# Fitting a nanobody to a Mesorhizobium antitoxin domain

A glutamate stands out among the leucines, threonines and small side chains of one helix in the target, the antitoxin Xre/MbcA/ParS-like toxin-binding domain-containing protein from an unclassified Mesorhizobium. The binder is a 122-residue nanobody. All structures and outcomes here come from computation, with no experimental test.

Target sequence: MTLTTTESALRLERISTMANRVFGNHEKAQRWLRKRSRVLNDAPIDLLQSATGATLVEEELNRIGYGIVV

Starting nanobody: EVQLVESGGGLVQPGRSLTLSCAASGFTVSDYVMGWYRQAPGKQRELVALIGDGLELYADSVKGRFTISRDNAKNSIYLQMNSLRPEDTALYYCAKFSRPPGNPTGPLYPYWGQGTQVTVSS

Backbone model:
């Protein structure tokens, strides 16, 4: 089994968990993930197709969660 | 006891559609990342689609043609496969991703079903 098999699942789990924590509300997290983000230039869910895109989403969630205005 | 039972495979012509089903028991599908993987003869098992808590991921080769979905009432996940091509021919596996007991922050491990064969041929 390759690292790709489990890496993508971990990525999806981690992003879901981070979004729920950051927004404190499952519905808000799901809306944010599906709506095109001005900062990311894509809907976050569409960026999760790659490791690079997933990292961008994770960094944005960290910025929102820590209150760092960017 | 965790069980995954795949169904819906078959022999179809190129351009046609199939829907795969994965009925789960022993756990609640919405609590885990679930997915569809496939393995053609002589090749490694590869990701087709994943579904998490409101998130879906697709392999580039199937994006726009395949859709993963979940029905919590039936404790099942599905793979809608449209515009099928000969290169989609493979054994399709349902997967559940979880951690061993006592390791809540560690890596995820797949639990596999037995697979359902999809053959796309003229």
């Amino acid at each position: 089994m390759t690292l790709t098999t489990t890496e993508s699942a971990l990525r999806l789990e981690r992003i879901s968990t981070m979004a729920n924590r950051v927004f404190g509300n499952h519905e808000k997290a799901q809306r944010w993930l599906r709506k095109r983000s001005r900062v990311l230039n894509d809907a976050p869910i569409d960026l999760l197709q790659s490791a690079t895109g997933a990292t961008l989403v994770e960094e944005e969630l960290n910025r929102i969660g820590y209150g760092i205005v960017v | 006891e965790v069980q995954l039972v795949e169904s819906g495979g078959g022999l179809v012509q190129p351009g046609r559609s199939l829907t795969l089903s994965c009925a789960a028991s022993g756990f609640t599908v919405s609590d885990y990342v679930m997915g569809w993987y496939r393995q053609a003869p002589g090749k490694q098992r590869e990701l087709v689609a994943l579904i998490g808590d409101g998130l879906e991921l697709y392999a580039d080769s199937v994006k726009g043609r395949f859709t993963i979905s979940r029905d919590n009432a039936k404790n099942s996940i599905y793979l809608q496969m449209n515009s099928l091509r000969p290169e989609d021919t493979a054994l399709y596996y349902c997967a559940k991703f979880s951690r061993p007991p006592g390791n809540p922050t560690g890596p995820l491990y797949p639990y596999w079903g037995q697979g359902t064969q999809v053959t796309v041929s003229s």

Numbering runs sequentially along each chain, without an antibody scheme. Every variant edits the incumbent, the best binder so far.

## The CDR loops and the target's helical face

Problem: Binder Asp31 has no steady partner, and Pro110 grazes target Thr6. What does Asp31Asn + Pro110Glu do?

Solution: Predicted affinity is lower than for the starting design. The variant has no reliable modelled pose, so contacts cannot explain the loss.

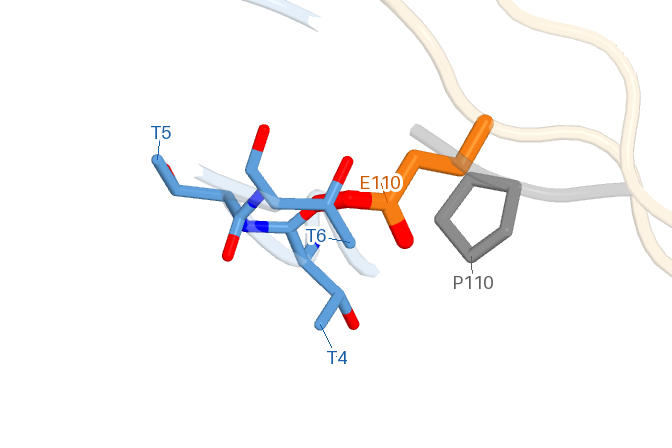
Pro110Glu beside target Thr4, Thr5 and Thr6, with the old side chain gray, the new one orange and target residues blue. In every panel, a dashed line is a polar contact in that particular model; some don't hold up in repeat predictions, and the text doesn't count them.

Problem: Binder Phe97 in CDR3 rests against target Thr5, Thr6 and Ala9, and Pro110 just reaches Thr6. How does Phe97Tyr + Pro110Glu fare?

Solution: It underperforms the incumbent in silico. Its placement is uncertain, and neither the added hydroxyl nor the added charge can be singled out.

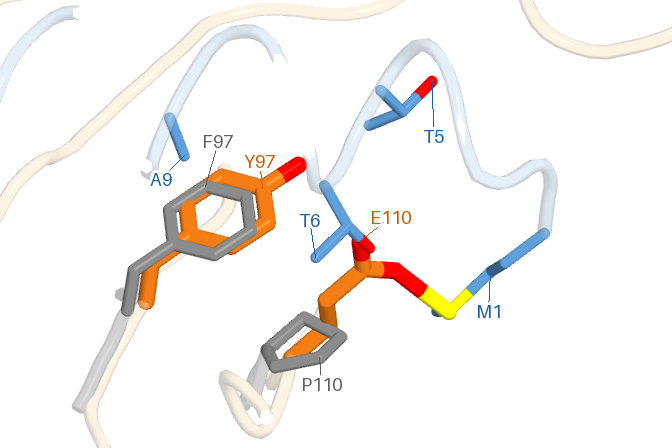
Phe97Tyr + Pro110Glu with target Met1, Thr5, Thr6 and Ala9.

Problem: Binder Gly52 in CDR2 only brushes target Leu12, while Phe97 covers target Thr5, Thr6 and Ala9. What happens with Gly52Leu + Phe97Tyr?

Solution: Predicted affinity is essentially unchanged, and the incumbent stays. Leu52 meets target Leu12, Glu13 and Ser16, but Tyr97 keeps only Ala9, and binder Tyr37 and Asp53 lose their respective hydrogen bonds to target Thr5 and His26. Gains and losses may cancel.

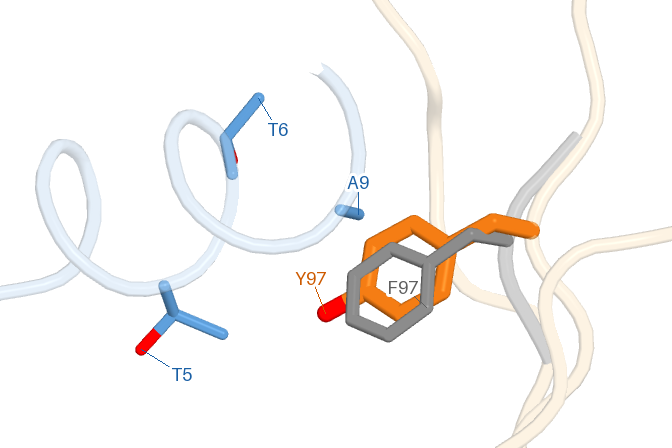
Phe97Tyr near target Thr5, Thr6 and Ala9.

Problem: Binder Leu55 nestles among target Leu12, Ile15, Ser16, Leu33, Ile45 and Leu48, while binder Ile51 scarcely reaches Leu12. What follows from Ile51Phe + Leu55Asp?

Solution: The pair is predicted to destabilize the complex severely. No dependable pose emerges. Burying a carboxylate in this greasy pocket is probably costly, though Phe51 may contribute.

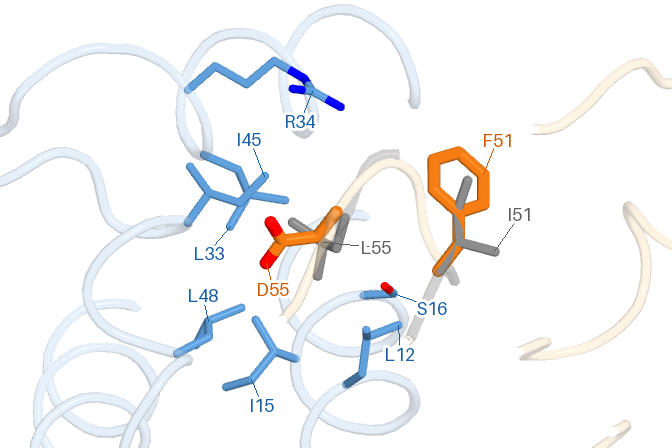
Ile51Phe + Leu55Asp laid onto the incumbent's pose, with target Leu12, Ile15, Leu33, Ile45 and Leu48.

Problem: In the binder's CDR3, Pro100 makes no lasting contact and Pro110 skims target Thr6. What is the effect of Pro100Asp + Pro110Glu?

Solution: The variant has lower predicted affinity and cannot be placed with confidence. Replacing both prolines may loosen the loop, but there are no contacts to check that against.

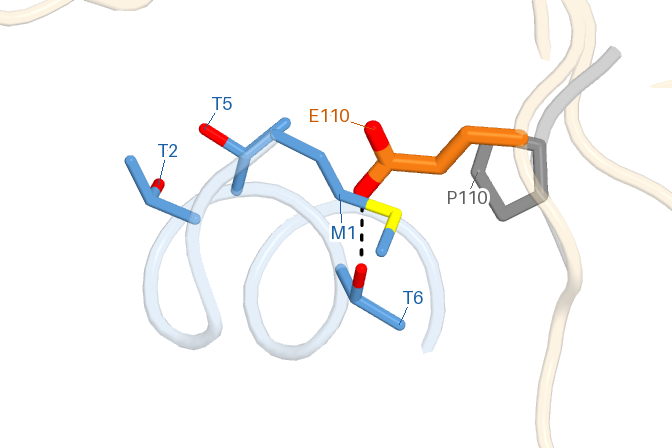
Pro110Glu with target Met1, Thr2, Thr5 and Thr6.

Problem: Binder Ile51 lies at the edge of target Leu12, and Leu55 fills the nonpolar pocket beside it. What about Ile51Leu + Leu55Arg?

Solution: Predicted affinity is much lower, again without a settled pose. Together with the Asp55 variant, this suggests that the pocket resists charge of either sign, although position 51 changes each time too.

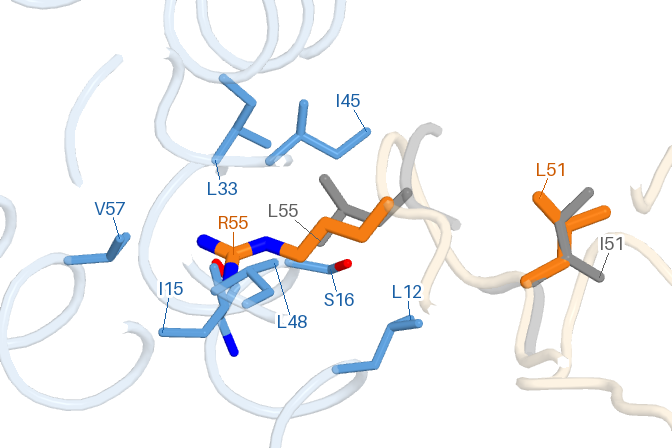
Ile51Leu + Leu55Arg laid onto the incumbent's pose, with target Leu12, Ile15, Leu33, Ile45 and Leu48.

Problem: Binder Leu50 leans on target Ser8 and Ala9, and binder Leu57 on target Ser8, Leu12, Leu48 and Gln49. How does Leu50Met + Leu57Val compare?

Solution: In silico it underperforms the incumbent, which is still the starting design. The pose is unresolved. Both side chains remain hydrophobic, so shape or reach may matter at one or both positions.

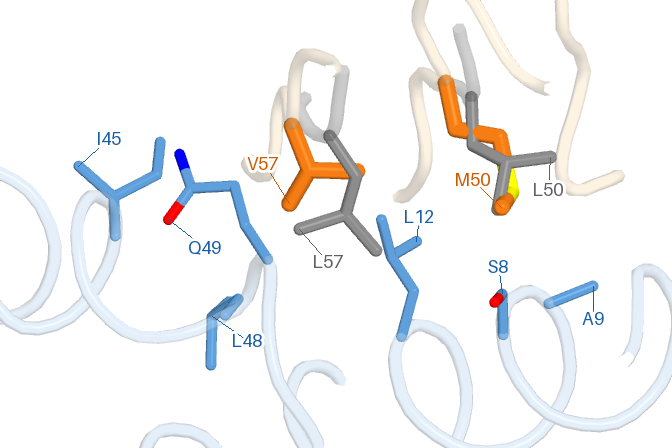
Leu50Met + Leu57Val among target Ser8, Ala9, Leu12, Leu48 and Gln49.

Problem: Binder Gly52 and Pro110 make only glancing contact with target Leu12 and Thr6, respectively. What comes of Gly52Leu + Pro110Glu?

Solution: Predicted affinity is much higher, and this variant becomes the incumbent. Leu52 presses against target Leu12, as binder Leu50 now does too, and Glu110 settles on target Thr6. Binder Gly54 and Leu55 pick up target Gln30, while binder Asp53 gives up hydrogen bonds to target Asn20, His26 and Gln30. Fuller burial of Leu12 plausibly helps. Neither edit brings a gain with its earlier partners, however, so neither can take the credit alone.

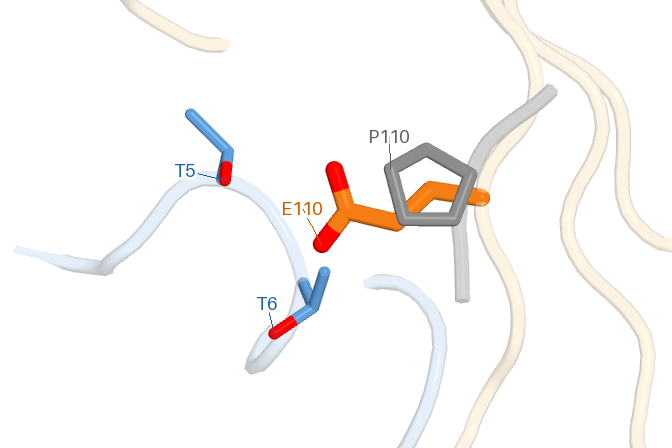
Pro110Glu next to target Thr5 and Thr6.

## CDR1 and the rim near target His26

Problem: Binder Val33 sits on target Ala9 and Glu13, whereas binder Tyr109 has no regular partner. What does Val33Ile + Tyr109Glu change?

Solution: The variant outperforms the incumbent in silico, and both edits are carried forward. Ile33 keeps the same neighbours, Glu109 makes no steady contact, and binder Lys63 now reaches target Asp46. The extra carbon at position 33 may improve the fit, but the contacts do not clearly account for the gain.

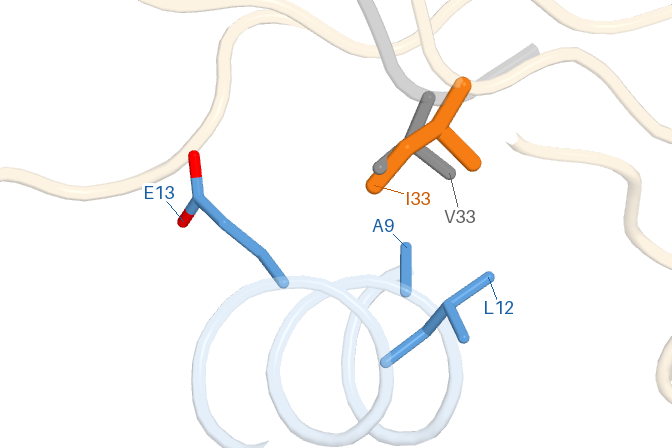
Val33Ile facing target Ala9, Leu12 and Glu13.

Problem: Binder Asp53 lies against target His26, and binder Asp31 still lacks a lasting contact. Where does Asp31Asn + Asp53Gly lead?

Solution: These edits are predicted to destabilize the complex. Asn31 remains unengaged, Gly53 merely grazes target Gln30, and binder Glu110 loses the hydrogen bond it makes to target Thr5 in the incumbent. Uncovering His26 is a plausible cost.

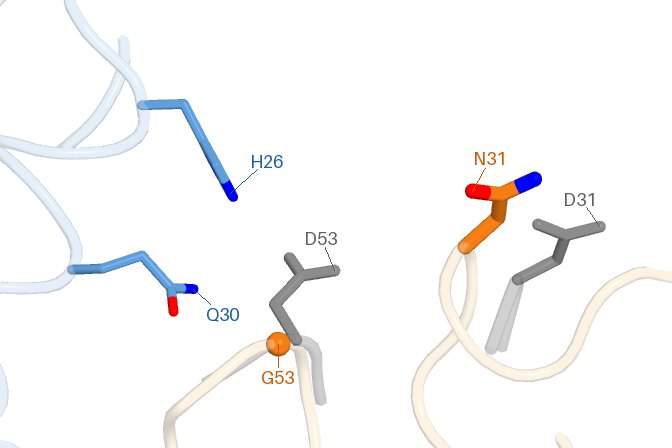
Asp31Asn + Asp53Gly with target His26 and Gln30.

## CDR2 and the CDR3 contact with target Glu13

Problem: Binder Leu57 now touches target Ile45, Leu48 and Gln49, and binder Arg99 forms a salt bridge with target Glu13. How does Leu57Tyr + Arg99Asp perform?

Solution: It underperforms by a wide margin in silico, with no trustworthy pose. Aspartate would put a negative charge near Glu13, probably turning attraction into repulsion, and the bulkier Tyr57 may add to the loss.

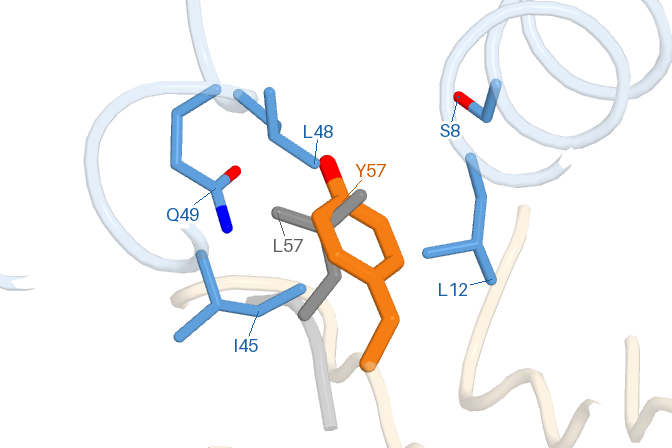
Leu57Tyr near target Ser8, Leu12, Ile45, Leu48 and Gln49.

Problem: Binder Leu50 covers target Ser8, Ala9 and Leu12, while binder Leu57 meets target Ile45, Leu48 and Gln49. What results from Leu50Asn + Leu57Trp?

Solution: Predicted affinity is far lower. Yet Asn50 hydrogen-bonds to Ser8 and still touches Leu12, and Trp57 extends its reach to target Ser8, Arg11 and Leu12. Binder Gly54 does lose its backbone hydrogen bond to target Gln30. A polar amide against Leu12, or an indole that shifts CDR2, may cost more than the added contacts return.

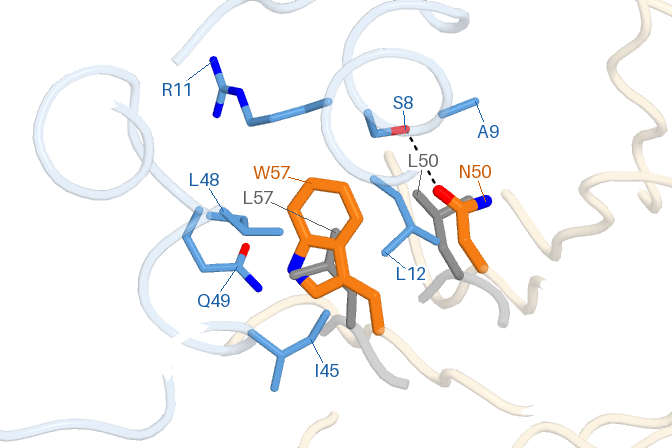
Leu50Asn + Leu57Trp with target Ser8, Arg11, Leu12, Ile45, Leu48 and Gln49.

Problem: Binder Asp53 abuts target His26, and Arg99 pairs with target Glu13. What does Asp53Ser + Arg99Lys bring?

Solution: The complex is predicted to be strongly destabilized. Lys99 keeps the salt bridge, but Ser53 only skims target His26 and Gln30. Binder Leu55 slips off target Leu12, binder Lys63 leaves target Asp46, and Glu110 no longer hydrogen-bonds to target Thr5. Keeping a positive charge at 99 seems insufficient here, though either edit could be responsible.

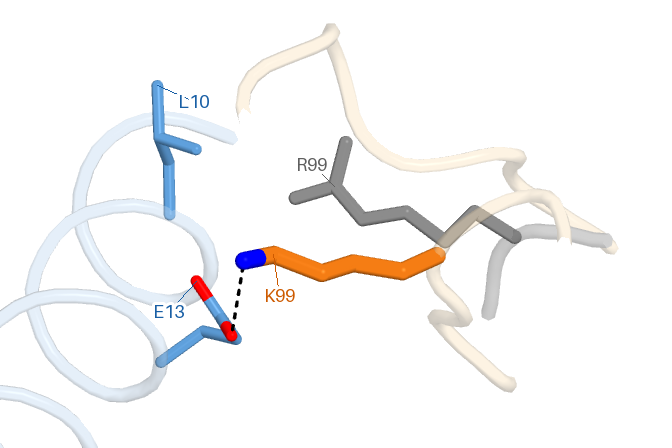
Arg99Lys beside target Leu10 and Glu13.

Problem: Starting from those same contacts with target His26 and Glu13, how does Asp53Gly + Arg99Phe turn out?

Solution: Its predicted affinity is lower than the incumbent's. Phe99 lies against Glu13 but cannot form a salt bridge, and Gly53 leaves His26 for a faint contact with target Gln30. Both losses may matter. The contacts do not explain why the drop is milder than for the variant with Lys99.

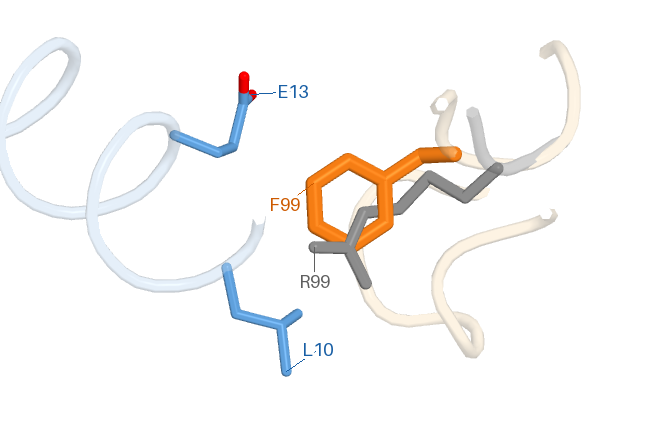
Arg99Phe beside target Leu10 and Glu13.

Problem: Binder Asp53 rests on target His26, and binder Leu57 on target Ile45, Leu48 and Gln49. What happens with Asp53Gln + Leu57Tyr?

Solution: The variant greatly underperforms in silico. Gln53 retains His26, and Tyr57 adds hydrogen bonds to the backbone of Leu48 and Gln49. Meanwhile binder Asp60 loses its hydrogen bond to Gln49, and binder Lys63 parts from target Asp46. The ring may be too large to sit here without disturbing its neighbours.

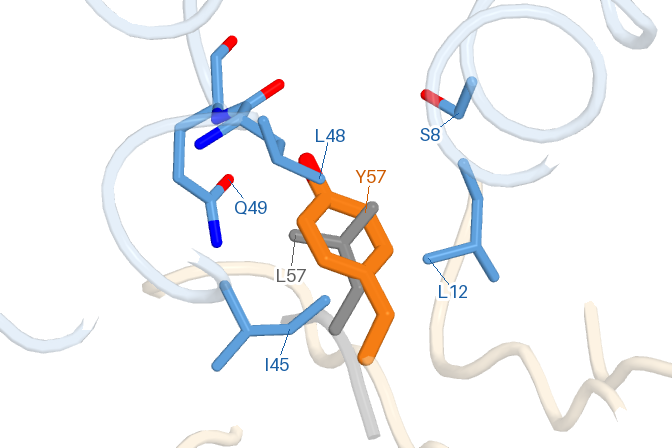
Leu57Tyr among target Leu12, Ile45, Leu48 and Gln49.

Problem: With the same old residues and partners, what does Asp53His + Leu57Tyr do?

Solution: Predicted affinity is again much lower. His53 hardly reaches target His26 and Gln30, Tyr57 hydrogen-bonds to the backbone of target Gln49, and binder Gly54 switches from target Gln30 to Arg34. Every variant with an aromatic residue at 57 suffers a large loss, which points to a poor fit, although none tests that edit alone.

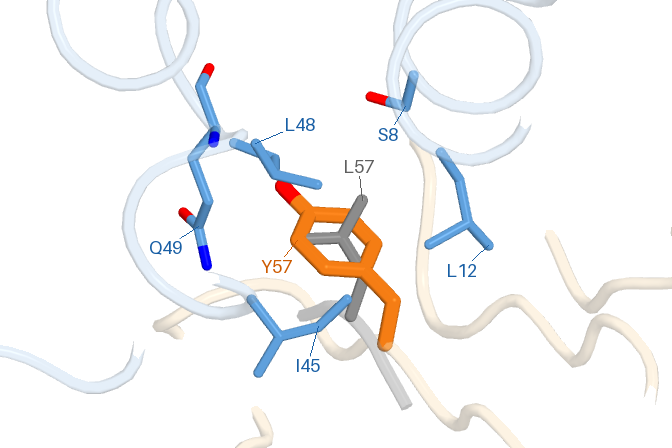
Leu57Tyr with target Ser8, Leu12, Ile45, Leu48 and Gln49.

## Along the target helix from Thr5 to Ser16

Problem: Binder Glu56 just brushes target Ile45, and Phe97 now rests on target Thr6 and Ala9. How does Glu56Lys + Phe97Tyr fare?

Solution: The pair is predicted to stabilize the complex, and the variant becomes the incumbent. Tyr97 keeps both neighbours and adds a hydrogen bond to the backbone of target Thr5. Lys56 stays peripheral, and binder Leu55 loses touch with target Leu12. The new bond is a likely contributor, but Phe97Tyr gives no gain in earlier variants, so its value may depend on the edits made since. The charge reversal at 56 could also help.

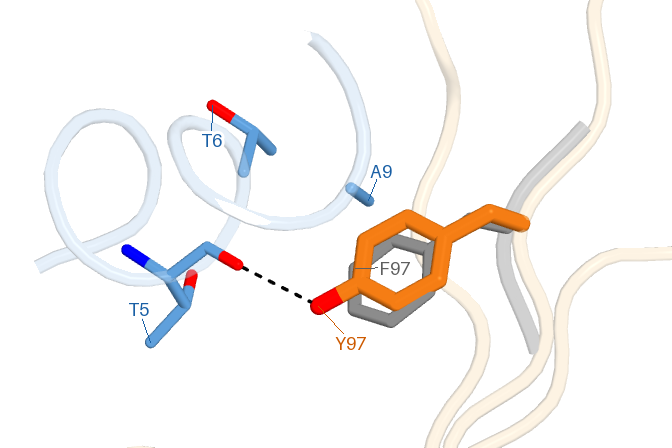
Phe97Tyr alongside target Thr5, Thr6 and Ala9.

Problem: Binder Ile33 fits against target Ala9, Leu12 and Glu13, while Glu110 touches target Thr5 and Thr6 and hydrogen-bonds to the former. What follows from Ile33Tyr + Glu110Tyr?

Solution: In silico the variant underperforms heavily, and its pose is uncertain. A ring at 33 may crowd the helix, and replacing Glu110 may sacrifice its hydrogen bond.

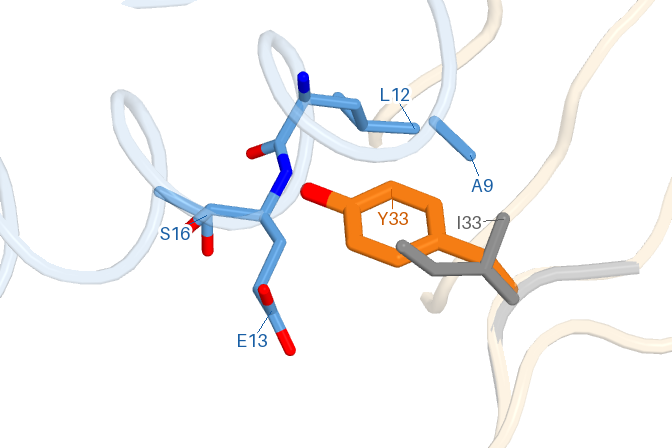
Ile33Tyr laid onto the incumbent's pose, with target Ala9, Leu12, Glu13 and Ser16.

Problem: Binder Leu55 now lies against target Gln30, Leu33 and Ile45, and Arg99 still bridges to target Glu13. What is the effect of Leu55Ile + Arg99His?

Solution: Predicted affinity is far lower. Ile55 keeps Leu33 but otherwise shifts to target Leu12 and Ser16, and His99 offers Glu13 a hydrogen bond in place of the salt bridge. Binder Tyr37 and Gly54 lose their bonds to target Thr5 and Gln30. Histidine, usually neutral, is probably a poorer partner for glutamate, and isoleucine's different branching may reseat CDR2.

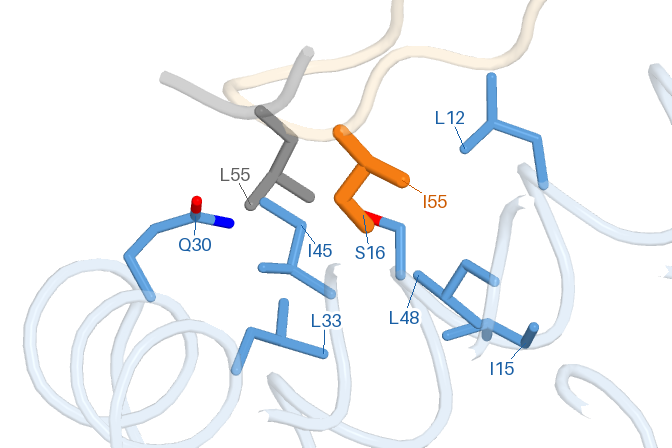
Leu55Ile among target Leu12, Ser16, Gln30, Leu33 and Ile45.

## The whole interface

The best design carries Val33Ile + Gly52Leu + Glu56Lys + Phe97Tyr + Tyr109Glu + Pro110Glu. Its predicted affinity is much higher than that of the starting nanobody, and its interface is modelled with confidence.

Final nanobody: EVQLVESGGGLVQPGRSLTLSCAASGFTVSDYIMGWYRQAPGKQRELVALILDGLKLYADSVKGRFTISRDNAKNSIYLQMNSLRPEDTALYYCAKYSRPPGNPTGPLEEYWGQGTQVTVSS

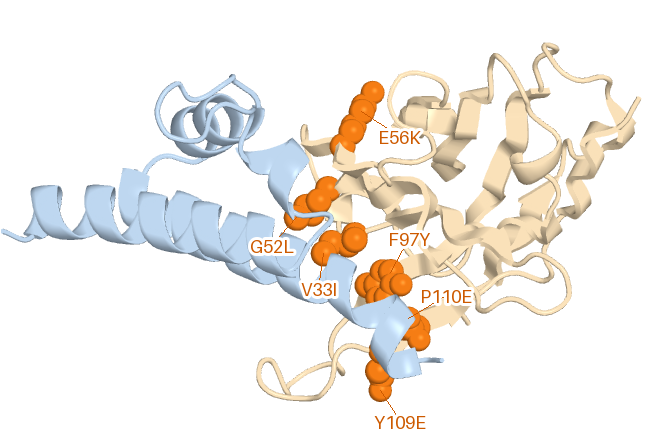
The final complex, with the target pale blue, the binder pale orange and side chains that differ from the start as orange spheres.

The predictions favor an aliphatic centre. Binder Ile33, Leu50 and Leu52 gather around target Leu12, and binder Leu108 covers target Ala9 and Leu10. In CDR2, Leu55 meets target Leu33 and Ile45, while Leu57 meets target Leu48 and Gln49.

Around that centre they favor matched polar groups. Binder Arg99 and Lys63 form salt bridges with target Glu13 and Asp46, and binder Tyr37, Tyr97 and Glu110 hydrogen-bond to target Thr5. Binder Asp53 rests on target His26, with the backbone of Gly54 holding target Gln30. Binder Lys56 and Glu109 arrive alongside other edits and have no clear contact role.

Because edits come in pairs, what to avoid is an inference. The predictions disfavor charge at binder position 55, aromatic rings at 33 or 57, a polar residue at 50, and replacement of Asp53 or Arg99. They favor side chains that fill the space along the target helix while preserving the pairing with Glu13.